Student: A phenylalanine on one helix of this target, an Rrf2 family transcriptional regulator, lies against several side chains of a 68-residue minibinder.

The target is: MKISARDEYACSAVLELALNYDTESPVRVQDIAQRQRIPMKFLFQIMQILKRVDIVRSRRGTEGGYTLTRPPSQITVGDVIRSISGPFVQLSCLDSGNLADDCGKQNPCQFKPIWAEVDRAIGNVLNSVTFEELVRRERTSQRQLMYHI

The starting binder is: SSMEEAIREFVKTLLNILDIEDEEEIQRFWDKFVEAGLLEKFIEQGFSPENDKYYVEFVKFYNEYMAQ

Tutor: That is the target's Phe44, with Met40 nearby and Lys41, Lys51 and Arg60 supplying positive charge. All structures and binding effects here are computed, not measured.

Student: The first design mutates the binder's glutamate 50 to lysine. What happens to this loop residue's salt bridge with the target's Lys41?

Tutor: Predicted binding is about the same, so the start remains the running best. The bridge goes, but the backbone at 50 hydrogen-bonds to Lys41, which may compensate.

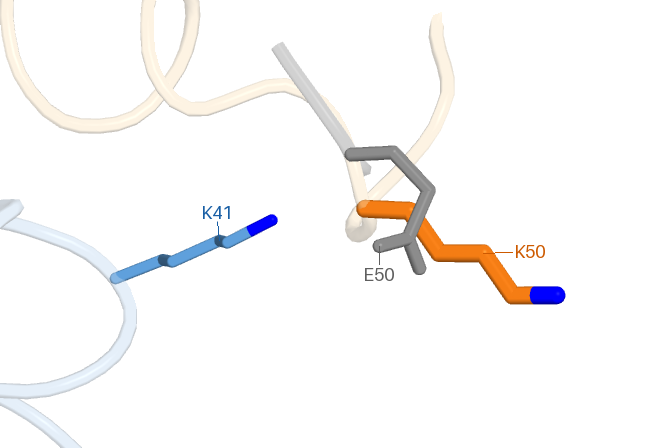
Glutamate 50 to lysine beside the target's Lys41, with the old side chain gray, the new one orange and target residues blue. Dashes in these pictures mark polar contacts in a single prediction; a bond that most other predictions lack is treated as absent in the text.

Student: And leucine 14 to alanine? That helix 1 leucine rests on the target's Phe44.

Tutor: The mutation is computed to be unfavorable. Alanine still reaches the ring, but probably buries less of it.

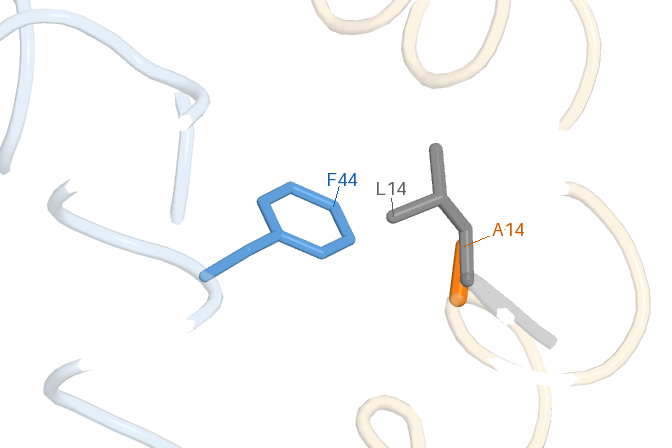
Leucine 14 to alanine beside the target's Phe44.

Student: In helix 4, take valine 56 to alanine and valine 59 to isoleucine. Val56 grazes the target's Met40, while Val59 sits among its Val29, Gln30, Met40 and Phe44.

Tutor: Predicted binding is weaker. Ala56 has no lasting contact, and Ile59 loses Phe44. Isoleucine may fit awkwardly, though either mutation could be responsible.

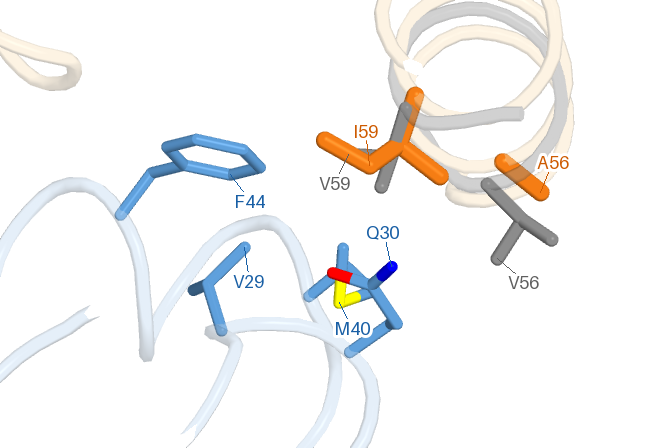
Valine 59 to isoleucine and valine 56 to alanine, with the target's Val29, Gln30, Met40 and Phe44.

Student: What about methionine 66 to glutamine, late in helix 4, where the methionine brushes the target's Thr62?

Tutor: It is computed to be neutral. Glutamine meets the target's Gly61 and hydrogen-bonds to its backbone, perhaps only repaying the cost of shedding water.

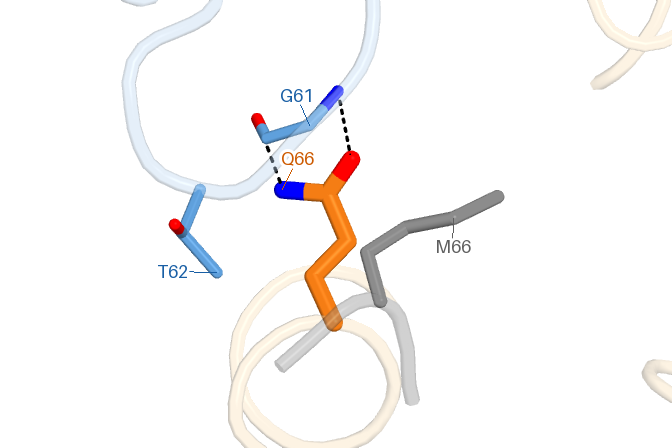
Methionine 66 to glutamine near the target's Gly61 and Thr62.

Student: Next come leucine 14 to phenylalanine and tyrosine 55 to lysine. Both original residues touch the target's Phe44, and Tyr55, in helix 4, also covers its Met40 and Lys41.

Tutor: Predicted binding is far weaker, and the binder cannot be placed reliably. Phenylalanine might crowd the site, or lysine might bring unwelcome charge while removing an aromatic surface.

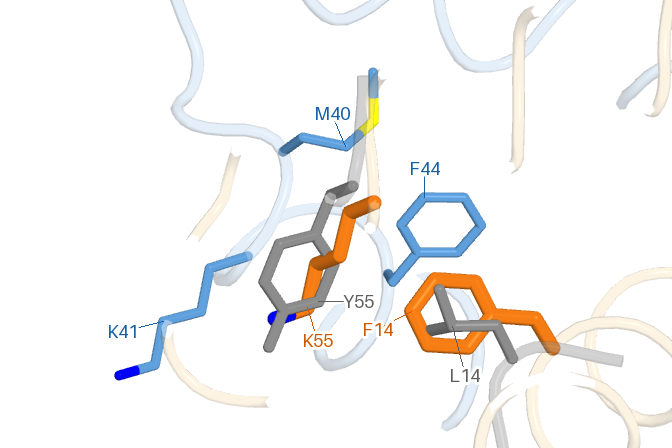
Tyrosine 55 to lysine and leucine 14 to phenylalanine, with the target's Met40, Lys41 and Phe44.

Student: How about aspartate 52 to asparagine with tyrosine 62 to valine, both in helix 4? Asp52 lies against the target's Pro39 and Met40 and hydrogen-bonds to the backbone of Met40 and Lys41. Tyr62 skims its Gly61.

Tutor: The pair is computed to be strongly unfavorable, and the binder shifts. Asn52 keeps the hydrogen bonds but loses the packing against Met40, and Val62 makes no stable contact. A charged aspartate may cap that target helix better, but losing the tyrosine could matter too.

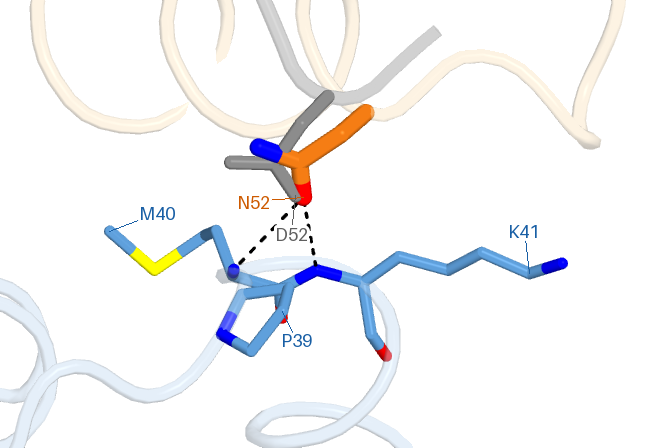
Aspartate 52 to asparagine beside the target's Pro39, Met40 and Lys41.

Student: And methionine 66 to glutamate, again replacing that light touch on the target's Thr62?

Tutor: Predicted binding is stronger, making this the running best. Glu66 forms a salt bridge with the target's Arg60. Since the similarly shaped glutamine changed little, charge is the likely reason.

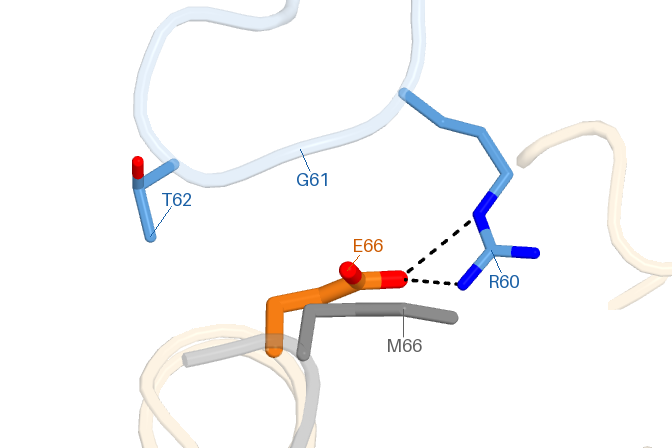
Methionine 66 to glutamate near the target's Arg60, Gly61 and Thr62.

Student: Next door is alanine 67 to lysine. The alanine only just reaches the target's Thr62.

Tutor: Predicted binding hardly moves, so Ala67 stays. Lysine leans on Thr62, but a contact this peripheral probably adds little.

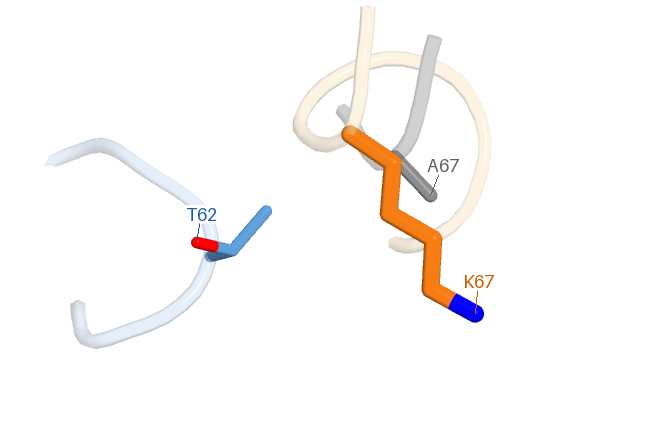
Alanine 67 to lysine beside the target's Thr62.

Student: What of glutamate 25 to aspartate with glutamate 50 to arginine? Glu25, in helix 2, pairs with the target's Arg60, and Glu50 with its Lys41.

Tutor: Together they are computed to be unfavorable. Both salt bridges go: Asp25 scarcely reaches Arg60, and Arg50 keeps only a backbone hydrogen bond to Lys41. Lysine was tolerated at 50, which casts suspicion on the shorter acid without proving it.

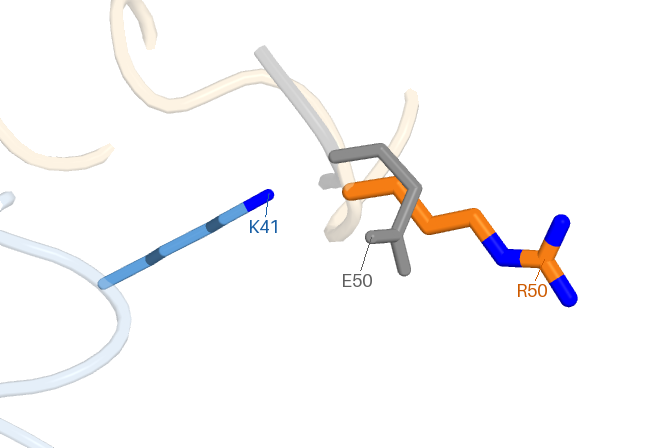
Glutamate 50 to arginine beside the target's Lys41.

Student: Now asparagine 63 to histidine with glutamate 66 to aspartate. Asn63, in helix 4, hydrogen-bonds to the target's Gln30, and Glu66 bridges to its Arg60.

Tutor: Much weaker binding is predicted. His63 loses the hydrogen bond and merely brushes the target's Arg28 and Gln30. Asp66 keeps the bridge and bonds to the Gly61 backbone, so histidine looks the likelier cause, though neither is tested alone.

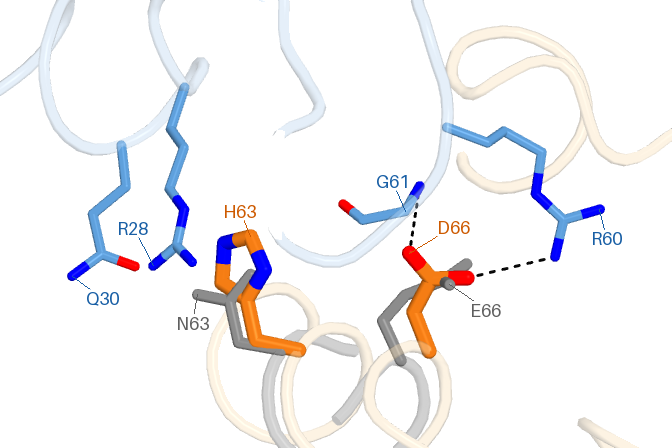
Glutamate 66 to aspartate and asparagine 63 to histidine, with the target's Arg28, Gln30, Arg60 and Gly61.

Student: And aspartate 19 to asparagine? This loop residue has a salt bridge to the target's Lys51 and a hydrogen bond to its Ser58.

Tutor: The mutation is computed to make little difference and is not kept. Asn19 hydrogen-bonds to Lys51, and Glu66 settles against the target's Gly61. The charge at 19 seems dispensable.

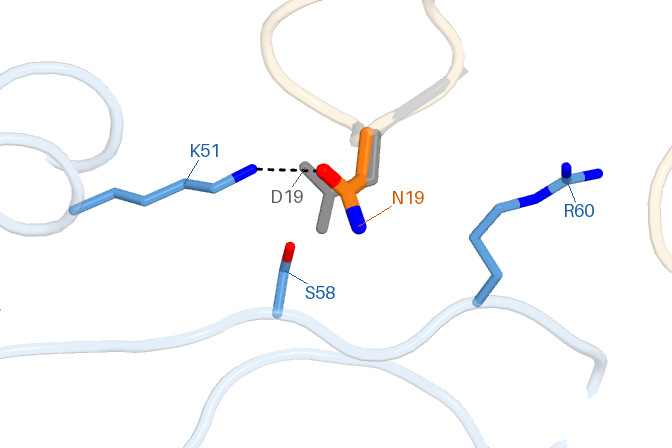
Aspartate 19 to asparagine near the target's Lys51, Ser58 and Arg60.

Student: Consider leucine 18 to methionine with valine 59 to alanine. Leu18, in helix 1, touches the target's Phe44, and Val59 its Val29, Gln30, Met40 and Phe44.

Tutor: This is computed to be favorable, and both join the running best. Met18 keeps Phe44, while Ala59 only grazes Met40 and Phe44. The binder's Val56, Phe58 and Glu66 now press on Met40, Phe44 and Gly61, respectively. A smaller residue may let helix 4 sit closer, though methionine could also contribute.

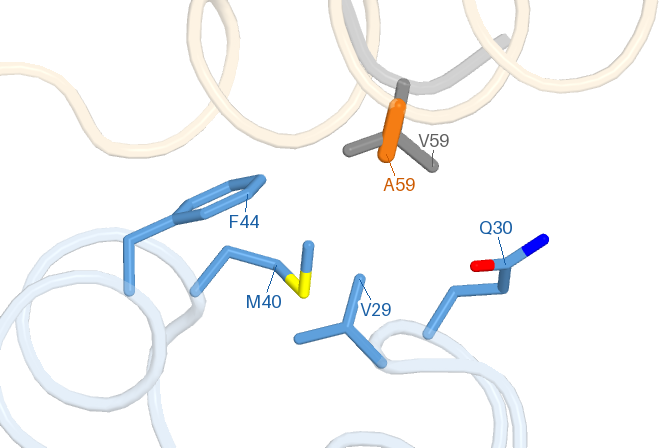
Valine 59 to alanine among the target's Val29, Gln30, Met40 and Phe44.

Student: Then glutamate 66 to tyrosine? The glutamate now lies along the target's Arg60 and Gly61, with its salt bridge and hydrogen bonds to Gly61 and Thr62.

Tutor: Predicted binding is far weaker. Tyrosine keeps only the packing against Gly61, and Glu50 loses its backbone bond to Lys41. The binder's Ile17 and Met18 gain contacts with the target's own Tyr66, apparently too little to replace the lost polar interactions.

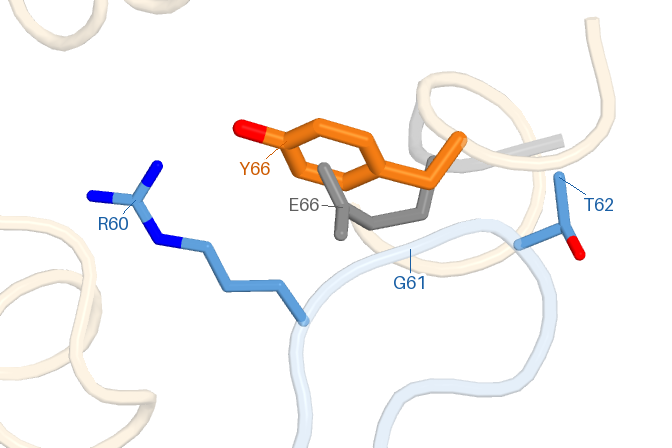
Glutamate 66 to tyrosine near the target's Arg60, Gly61 and Thr62.

Student: What about aspartate 19 to glycine with glutamate 57 to isoleucine? Asp19 engages the target's Lys51 and Ser58, while Glu57, in helix 4, has no regular partner there.

Tutor: Stronger binding is predicted, and the running best takes both. Gly19 just skims the target, and Ile57 has no lasting contact. However, the backbones of the binder's Asn16 and Ile17 gain hydrogen bonds to the target's Lys51 and Tyr66, respectively, and Met18 reaches its Val29. Glycine may let the end of helix 1 settle in, although an indirect effect of isoleucine is possible.

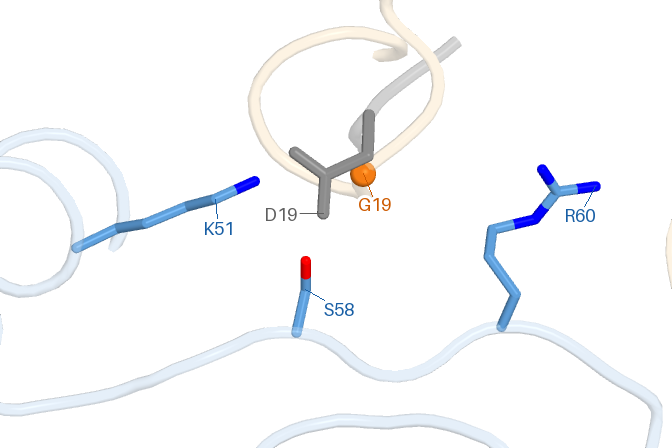
Aspartate 19 to glycine near the target's Lys51, Ser58 and Arg60.

Student: And glutamate 21 to glutamine with alanine 59 to serine? Glu21, in a loop, stays clear of the target, and Ala59 lightly touches its Val29, Gln30 and Met40.

Tutor: The pair is computed to be unfavorable. Gln21 also stays clear, while Ser59 meets Gln30 and bonds to it through the backbone. A hydroxyl may suit this largely nonpolar spot poorly, or the lost negative charge may matter.

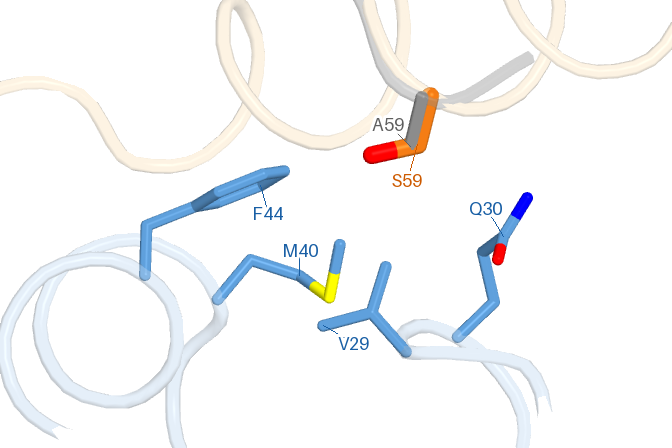
Alanine 59 to serine among the target's Val29, Gln30, Met40 and Phe44.

Student: Suppose we take methionine 18 to leucine again, as in the start. Met18 spans the target's Val29 and Phe44.

Tutor: Predicted binding is weaker. Leucine keeps Phe44 but trades Val29 for the target's Tyr66, and Ile17 loses a backbone bond to Lys51. Methionine earns its place in this background, probably through its longer, flexible reach.

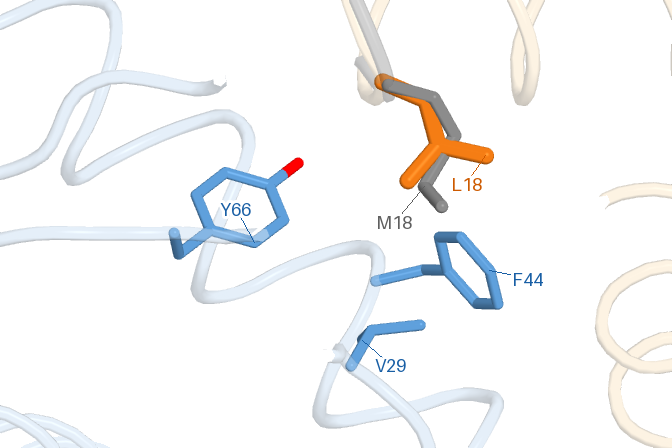
Methionine 18 to leucine near the target's Val29, Phe44 and Tyr66.

Student: And tyrosine 65 to aspartate? That helix 4 tyrosine makes only glancing contact with the target's Arg60.

Tutor: It is computed to be highly unfavorable. Aspartate finds no stable partner, Glu66 stops lying against Arg60, and Ile17 loses its bond to Lys51. The old contact hardly explains such a drop; perhaps the ring supports the binder's own structure.

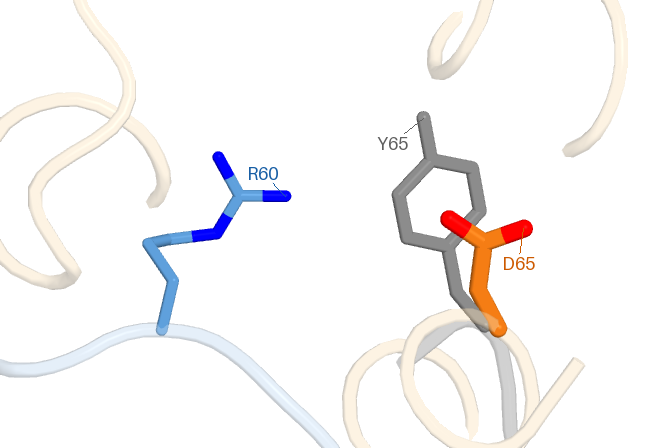
Tyrosine 65 to aspartate near the target's Arg60.

Student: Which design is best overall?

Tutor: The one carrying Met18, Gly19, Ile57, Ala59 and Glu66. Its predicted binding is far stronger than the start's, and its interface is modelled with confidence.

Its sequence is: SSMEEAIREFVKTLLNIMGIEDEEEIQRFWDKFVEAGLLEKFIEQGFSPENDKYYVIFAKFYNEYEAQ

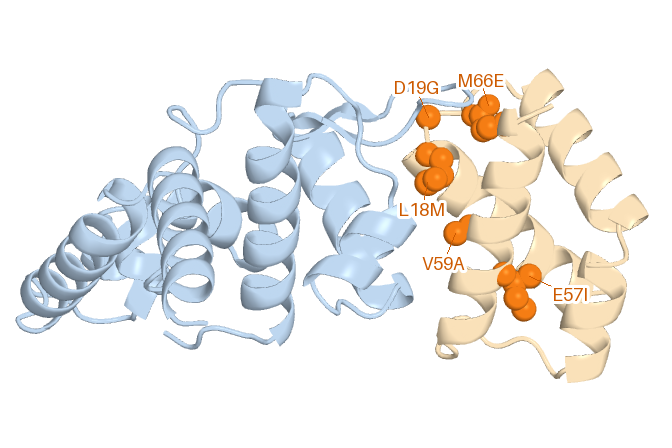
The final complex, with the target pale blue, the binder pale orange and side chains that differ from the start as orange spheres.

Student: So what does this target want from a binder?

Tutor: The predictions favor nonpolar cover for its Phe44, Met40 and Val29, from the binder's Leu14, Ile17, Met18, Tyr55, Val56 and Phe58. Around that, they favor glutamates at 25 and 66 for the target's Arg60, Asp52 against the backbone of its Met40 and Lys41, and Asn63 for its Gln30. Alanine at 59 and glycine at 19 fit well, though evidence for these and several polar positions comes from paired mutations.

The salt bridges at 19 and 50 appear optional. Avoid shrinking Leu14, putting tyrosine at 66 or replacing Tyr65 with aspartate, and be wary of lysine at 55 and of isoleucine or serine at 59.